What a nanobody needs from a RusA-like endonuclease surface

The target is a RusA-like Holliday junction resolvase from Alphaproteobacteria, possibly a single domain of it, and the binder is a nanobody. Every structure here is a computed model, and every binding outcome is a prediction drawn from those models.

Target: MTITLLGEPKSTSHIYHYHCKFGRPAGYMTAAGKALKEDYQWQARSQWSGPPLAGPLCVEVTLFFGTRRKADIDNFNKLWADALTGIAYEDDSQIERLTIVKGYDKARPRVEVALSPLVG

Starting design: QVQLVESGGGVVQTGDSLMLSCTVSGHTSNIRSMGWFRQTPRKQREFVAAIRRDDDSEIYGNSVKGRFTVSRDNAKNMVYLRMNSLKPEDTAVYFCAVIDEVEKKYKKDYGLFYWGQGTQVTVSS

Predicted complex (target, then binder):
């Protein structure tokens, strides 16, 4: 099952601020991050008609950037994963296998998320 | 705990304008955003438009961008959809919806969706 989230992929540093307090990291979602998450939630809700998937999941995400650029693609997964929580799955800890693919599409930057049960 | 009632649907002609209204009642203090979906006989639900409570920023589905406008009246807990330049492919049941934030105890910031019963819009050629 595939969910398409239109918009330029955004890094975790764009959507969260982190700081340390007593040696422990603490963070909060920025106002811009909250807006992007809600945008993704509205898009995802229309594409997901059933209950959240139960059990362990296998996920392939393709990040289609609008420009060819250097990107640490492991840093671009927090937003879509948080936005799909409560829609496609109840907790992103259900994702036990994650494949991250980098793509390019100038006309239509987006994130494509393919979800399936992890067999076995 | 949240009730949504849509109104303003009907039969119109291609090129007409129509305004839908949605009254949101009940426990509304945690609502983050309000918006609209539609469902046609042939397709699953399609996202139409939404507006954020915090800053009134607007989000539109690609098929309605430039033709539809979402707005709200915070004092009355109402959300509106003005539909201009209507086409036969806009024929659908339109659902009002909200994202409600109730999850402090789960330590995650995720939204719960509520929606109404829907109102029919039919666009004749």
């Amino acid at each position: 099952m595939t969910i398409t989230l239109l918009g330029e992929p955004k890094s975790t540093s764009h959507i969260y601020h982190y700081h340390c307090k007593f040696g422990r990291p603490a963070g909060y979602m920025t106002a811009a991050g909250k807006a992007l998450k809600e945008d993704y939630q509205w898009q995802a809700r229309s594409q997901w008609s059933g209950p959240p998937l139960a059990g362990p999941l296998c996920v392939e995400v393709t990040l289609f950037f609008g420009t060819r650029r250097k990107a640490d693609i492991d840093n671009f997964n927090k937003l879509w994963a948080d936005a799909l929580t409560g829609i496609a799955y109840e907790d992103d800890s259900q994702i036990e296998r994650l494949t991250i693919v980098k793509g390019y599409d100038k006309a239509r930057p987006r994130v494509e998320v393919a979800l399936s049960p992890l067999v076995g | 705990q949240v009730q949504l009632v849509e109104s303003g649907g009907g039969v119109v002609q291609t090129g007409d304008s129509l305004m839908l209204s949605c009254t949101v009642s009940g426990h509304t203090s945690n609502i983050r955003s309000m918006g609209w979906f539609r469902q046609t006989p042939r397709k699953q639900r399609e996202f139409v438009a939404a507006i954020r409570r915090d800053d009134d920023s607007e989000i539109y589905g690609n098929s309605v961008k430039g033709r539809f406008t979402v707005s709200r009246d915070n004092a009355k807990n109402m959300v509106y959809l003005r539909m201009n330049s209507l086409k036969p492919e806009d024929t659908a049941v339109y659902f009002c919806a909200v994202i409600d934030e109730v999850e402090k105890k789960y330590k995650k910031d995720y939204g719960l969706f509520y929606w109404g019963q829907g109102t029919q819009v039919t666009v004749s050629s």

Residues are numbered sequentially along each chain, without an antibody numbering scheme. The starting design sits against a target helix, surrounding its Trp42 with binder residues Ser33, Phe37, Phe47, Ala50, Ala97, Ile99 and Phe113. The binder's Arg32 and Arg52 form salt bridges with target Glu38. Its third binding loop, CDR3, also reaches the target's Lys37, Thr85, Gly86 and Asp92.

Each variant is compared with the parent sequence, the best design up to that point. Mutations are always in the binder.

1. Imagine leucine in place of Ile99, in CDR3. How would affinity compare? Prediction: higher. Isoleucine packs only against target Trp42, while leucine also reaches Glu38 and Gln41 on the same helix. The two are equally large, so branching farther from the backbone probably gives the better fit. Leu99 joins the parent sequence.

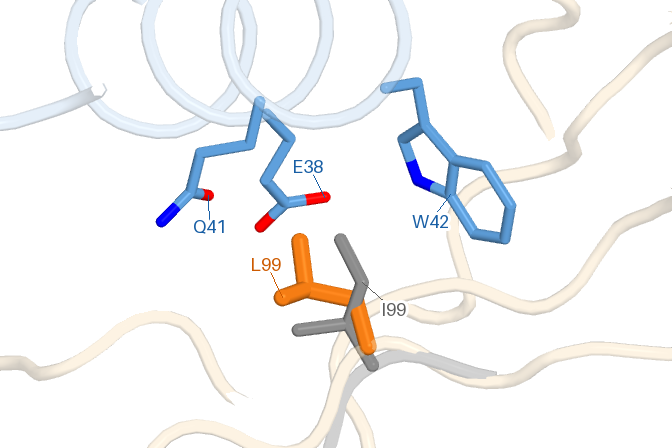
Leucine in place of Ile99 beside target Glu38, Gln41 and Trp42, with the old side chain gray, the new one orange and target residues blue. Throughout, dashed lines are the polar contacts of just the one model drawn; the text follows the consensus of the predictions, so the two can differ.

2. Do proline in place of Asp109 and arginine in place of Tyr110 improve binding? Prediction: yes, it goes up. Proline gives up a salt bridge with target Lys37. Arginine keeps tyrosine's packing on target Thr85, lies against Gly86, hydrogen bonds to its backbone and pairs with Glu90. That may outweigh the lost bridge, though proline could also help by stiffening CDR3. Both mutations are kept.

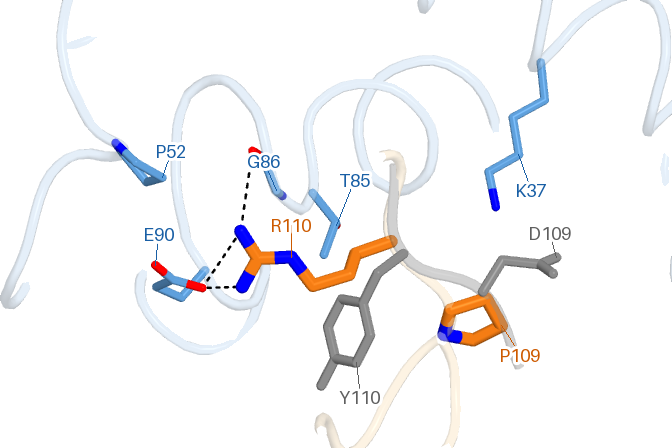
Proline in place of Asp109 and arginine in place of Tyr110, with target Lys37, Thr85, Gly86 and Glu90.

3. Suppose we put proline in place of Ala50 and valine in place of Leu99. What happens to binding? Prediction: it weakens sharply. Both original residues touch target Trp42, and the variant cannot be placed reliably on the target. Proline might distort the CDR2 strand and valine might fall short, but there are no trustworthy contacts to check.

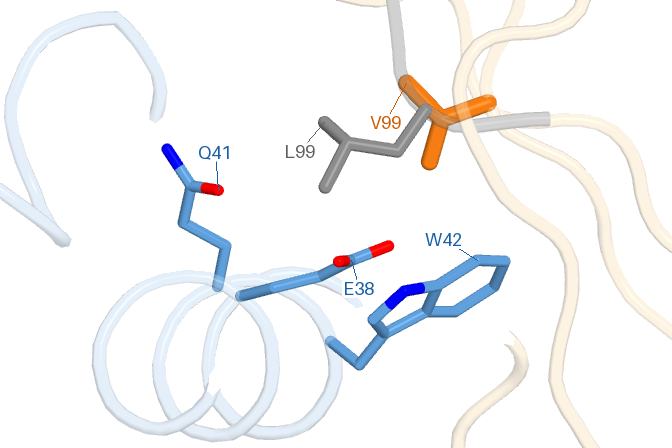
Valine in place of Leu99, with target Glu38, Gln41 and Trp42.

4. Do tryptophan in place of Val98 and asparagine in place of Lys108 leave affinity intact? Prediction: no, it drops steeply. Asparagine trades lysine's salt bridge with target Asp92 for hydrogen bonds to Lys37 and the Asp82 backbone. Position 98 only grazes target Trp42 either way. The lost charge pair may matter, or the bulky tryptophan may disturb the base of CDR3.

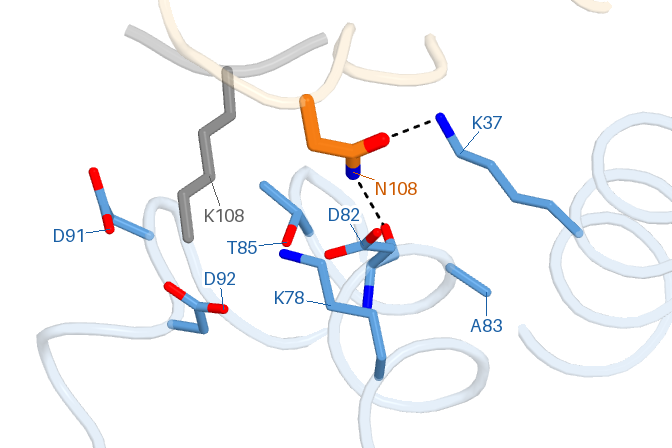
Asparagine in place of Lys108, with target Lys37, Asp82 and Asp92.

5. Does arginine in place of Val102 weaken or strengthen the grip? Prediction: neither, it is essentially unchanged. This CDR3 position makes no lasting contact with the target in either form, which probably explains its tolerance. Neighboring Glu101 gains a hydrogen bond to target Gln41 without evident benefit, and the parent sequence stays.

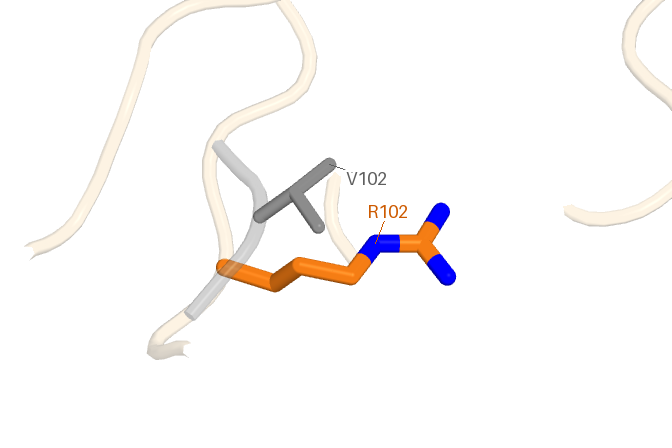
Arginine in place of Val102, with no target residue close enough to draw.

6. Picture threonine in place of Ile31, leucine in place of Met34 and asparagine in place of Lys104. How would affinity compare? Prediction: higher. The two CDR1 positions have little or no target contact before or after. Lys104 had no stable partner, whereas asparagine hydrogen bonds to target Asp91 and the Glu90 backbone. Binder Tyr106 now rests on Asp91, and Gly111 forms a backbone hydrogen bond with target Thr85. A better seated CDR3 is a plausible cause, though no mutation is tested alone. All three carry forward.

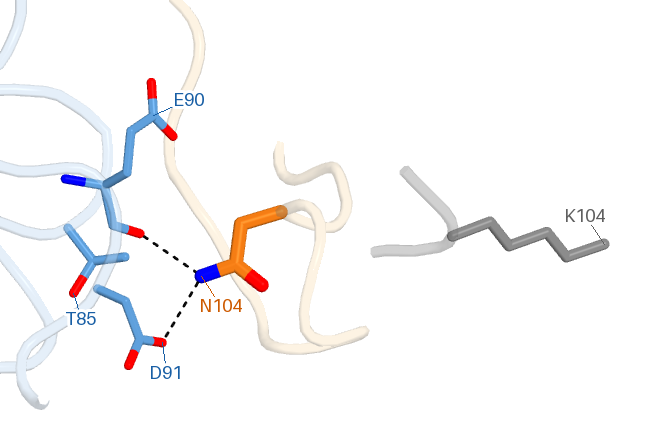
Asparagine in place of Lys104 near target Thr85, Glu90 and Asp91, with the old binder laid onto the new pose.

7. Do phenylalanine in place of Val98 and histidine in place of Arg110 improve binding? Prediction: no, it gets worse. Histidine still covers target Thr85 and Gly86 but, shorter and mostly neutral, makes no salt bridge with Glu90. The backbone bond from binder Gly111 to Thr85 also goes. Phenylalanine, like valine, hardly meets target Trp42, so any cost there is probably indirect.

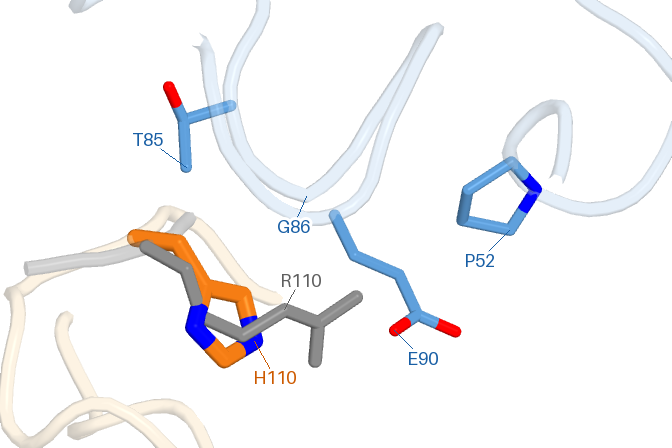
Histidine in place of Arg110, with target Thr85, Gly86 and Glu90.

8. Suppose we introduce isoleucine in place of both Ala97 and Leu99. What happens to binding? Prediction: it weakens greatly. Both still touch target Trp42, but position 99 loses Glu38 and Gln41. Binder Ser33, Arg52 and Phe113 each lose some packing too. The first variant already favored leucine at 99, and extra bulk at 97 may push the helix out of its seat.

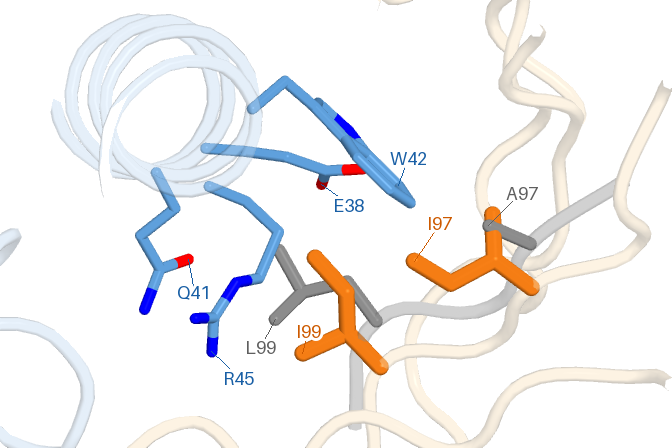
Isoleucine in place of Ala97 and Leu99, with target Glu38, Gln41, Trp42 and Arg45.

9. Does affinity survive aspartate in place of Arg52, serine in place of Val98 and leucine in place of Glu101? Prediction: no, it drops. In CDR2, Arg52 lay against target Ala35 and paired with Glu38, where aspartate now sets like charges together. Leucine cannot keep Glu101's salt bridge with target Lys37, while position 98 stays marginal. Either lost charge pair could contribute.

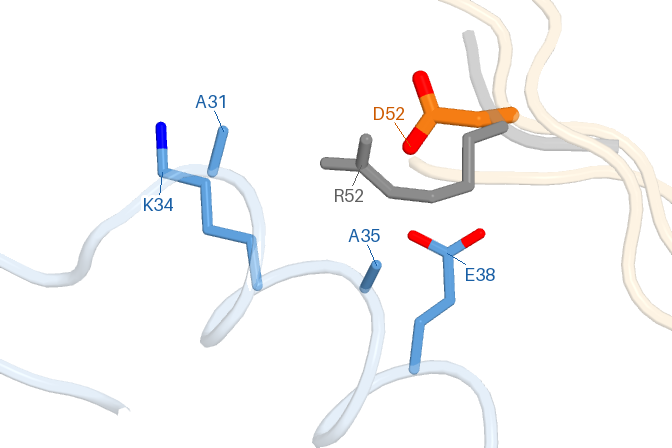
Aspartate in place of Arg52, with target Lys34, Ala35 and Glu38.

10. Do lysine in place of Leu99 and aspartate in place of Pro109 weaken or strengthen the grip? Prediction: they weaken it. Lysine keeps leucine's packing partners and adds a salt bridge to target Glu38 and a hydrogen bond to Gln41. Aspartate regains target Lys37. However, binder Asn104 and Gly111 lose their bonds to target Asp91 and Thr85. Partly burying a charge beside Trp42, or loosening CDR3, may cost more than the new pairs return.

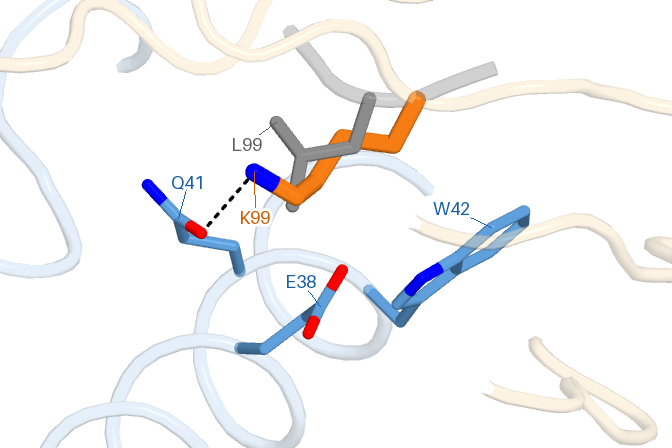
Lysine in place of Leu99, with target Glu38, Gln41 and Trp42.

11. Imagine asparagine in place of Arg32 and glutamine in place of Glu101. How would affinity compare? Prediction: lower. Arg32 only brushes target Glu38 in this parent sequence, and asparagine finds no regular partner. Glutamine exchanges the salt bridge with target Lys37 for a hydrogen bond to Gln41. As in variant 9, this suggests that the charge at 101 is useful, without isolating it.

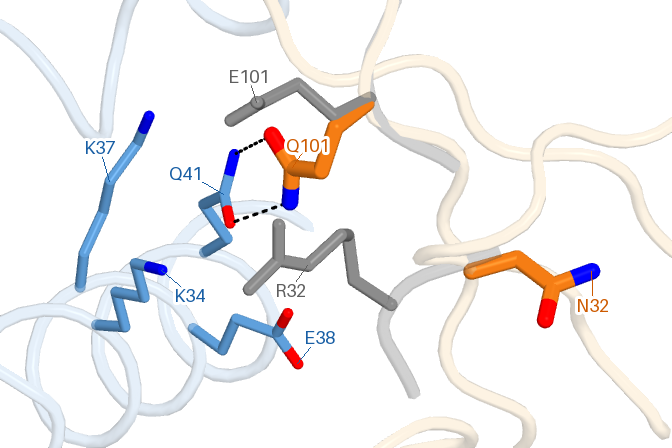
Asparagine in place of Arg32 and glutamine in place of Glu101, with target Lys37, Glu38 and Gln41.

12. Do asparagine in place of Tyr106 and alanine in place of Gly111 improve binding? Prediction: yes, it goes up. Where tyrosine leaned on target Asp91, asparagine hydrogen bonds to it, a natural match for a carboxylate. Alanine keeps the backbone bond to target Thr85 and adds a methyl group against hydrophobic Ile87. Either could supply the gain, and both enter the parent sequence.

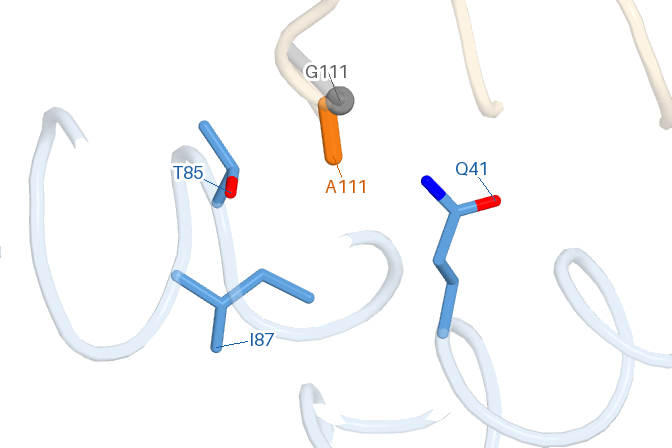
Alanine in place of Gly111, with target Gln41, Thr85 and Ile87.

13. Suppose we put threonine in place of Ser33, arginine in place of Ala97 and methionine in place of Leu99. What happens to binding? Prediction: it falls steeply. All three still meet target Trp42, but threonine loses serine's hydrogen bond to target Glu38, and methionine loses leucine's packing there. Arginine brings a positive charge near the target's Arg45. Crowding and repulsion are both plausible causes.

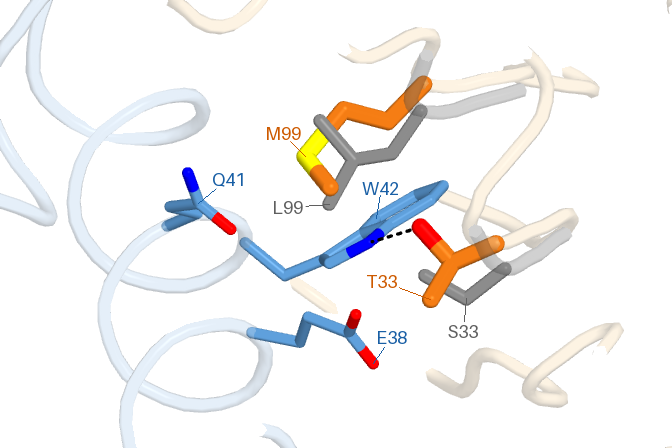
Threonine in place of Ser33 and methionine in place of Leu99, with target Glu38, Gln41 and Trp42.

14. Do arginine in place of Lys105 and histidine in place of Lys108 leave affinity intact? Prediction: no, it drops. Position 105 has no consistent target contact either way. Histidine settles against target Asp82, abandoning lysine's salt bridges with Asp91 and Asp92, and binder Asn104 and Asn106 also let go of Asp91. Together with variant 4, this suggests that Lys108 anchors CDR3 to the acidic patch.

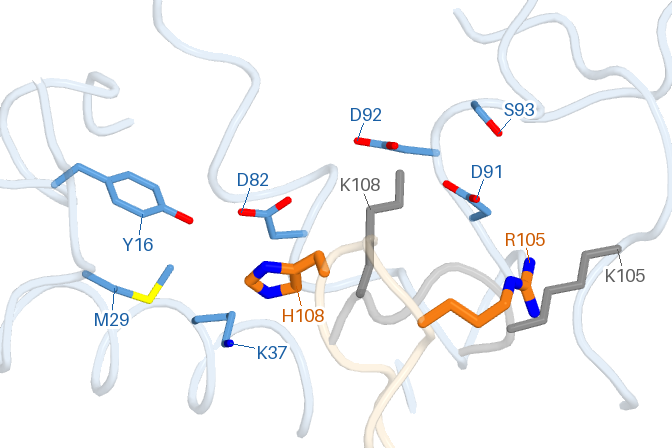
Arginine in place of Lys105 and histidine in place of Lys108, with target Asp82, Asp91 and Asp92.

15. Do serine in place of Leu99 and aspartate in place of Arg110 weaken or strengthen the grip? Prediction: they weaken it greatly. Little serine reaches only target Trp42. Aspartate retains only the contact with target Gly86, and has the wrong charge for Glu90. CDR3 also loses bonds to target Lys37, Thr85 and Asp91, suggesting that the loop loosens as a whole.

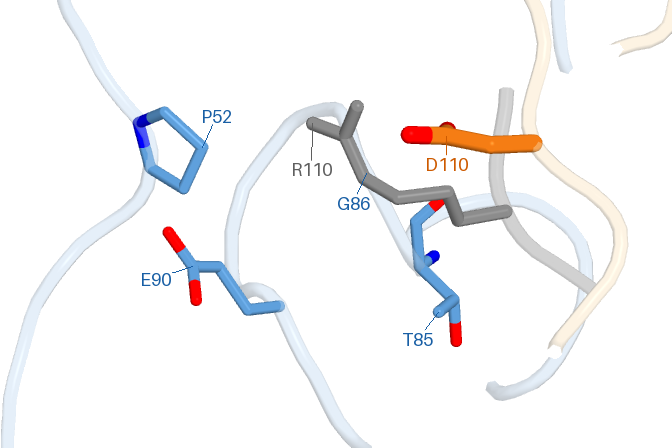
Aspartate in place of Arg110, with target Thr85, Gly86 and Glu90.

16. Picture phenylalanine in place of Ile59, arginine in place of Pro109 and leucine in place of Arg110. How would affinity compare? Prediction: lower. In CDR2, phenylalanine adds target Ala35 to isoleucine's contacts with Glu38 and Asp39. Position 109 stays at the fringe. Leucine packs against target Thr85, Gly86 and Glu90 but offers neither arginine's hydrogen bond nor its salt bridge, so packing alone seems insufficient there.

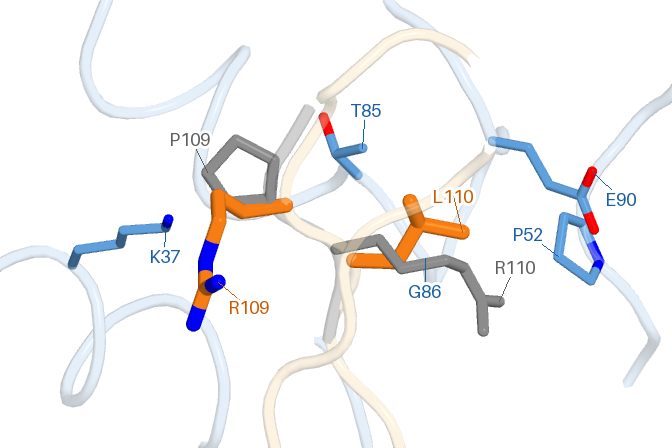
Arginine in place of Pro109 and leucine in place of Arg110, with target Lys37, Thr85, Gly86 and Glu90.

17. Do arginine in place of Ser33 and glutamine in place of Gly35 improve binding? Prediction: no, it gets far worse. Ser33 hydrogen bonds to target Glu38 and Trp42, and Gly35 sits just at that tryptophan's edge. The variant has no dependable modelled pose, so crowding by two much larger CDR1 side chains is only a likely explanation.

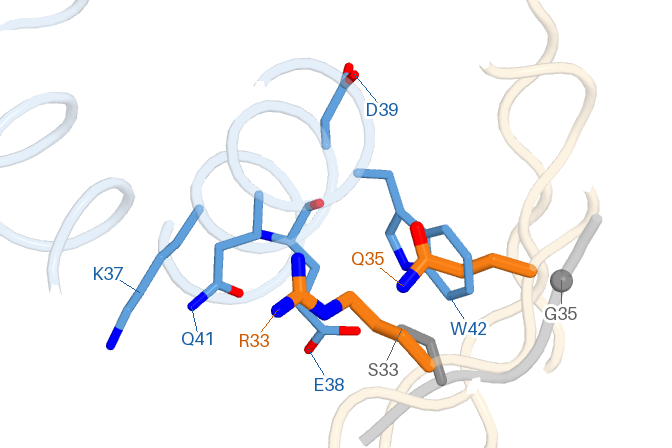
Arginine in place of Ser33 and glutamine in place of Gly35 near target Glu38, Gln41 and Trp42, with the variant laid onto the earlier design's pose.

The best design is variant 12, which carries Thr31, Leu34, Leu99, Asn104, Asn106, Pro109, Arg110 and Ala111. It has a confidently modelled interface and is predicted to bind far better than the starting design.

Final design: QVQLVESGGGVVQTGDSLMLSCTVSGHTSNTRSLGWFRQTPRKQREFVAAIRRDDDSEIYGNSVKGRFTVSRDNAKNMVYLRMNSLKPEDTAVYFCAVLDEVENKNKKPRALFYWGQGTQVTVSS

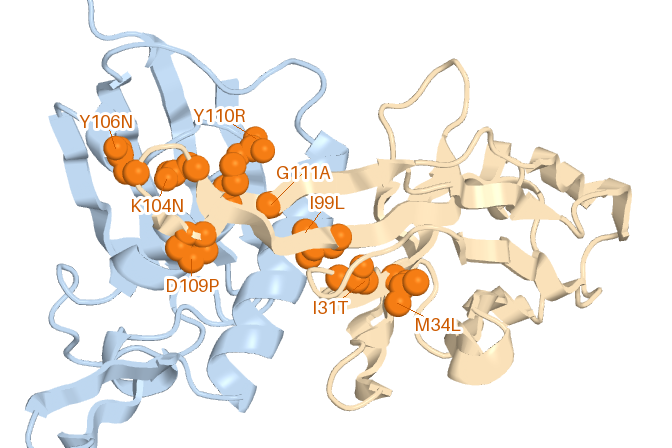
The whole final complex, with the target pale blue, the binder pale orange and side chains that differ from the start as orange spheres.

So what does this target want? The predictions favor a close fit around its Trp42, with binder aromatics Phe37, Phe47 and Phe113, small residues at 33, 35, 50 and 97, and leucine at 99. Along the same helix, they favor binder Arg52 opposite target Glu38 and binder Glu101 opposite target Lys37.

At the target's loops, they favor positive charges and hydrogen bond donors from CDR3: Arg110 for target Glu90, Lys108 for Asp91 and Asp92, and asparagines at 104 and 106 for Asp91. Binder Ala111 adds a small hydrophobic contact with target Ile87.

They disfavor bulk or charge in the pocket for Trp42, acids facing target Glu38 or Glu90, and giving up the positive charge at binder position 108 or 110. Only the preference for leucine over isoleucine at 99 and the tolerance at 102 rest on single mutations. The rest is inferred from modelled contacts and from mutations made together.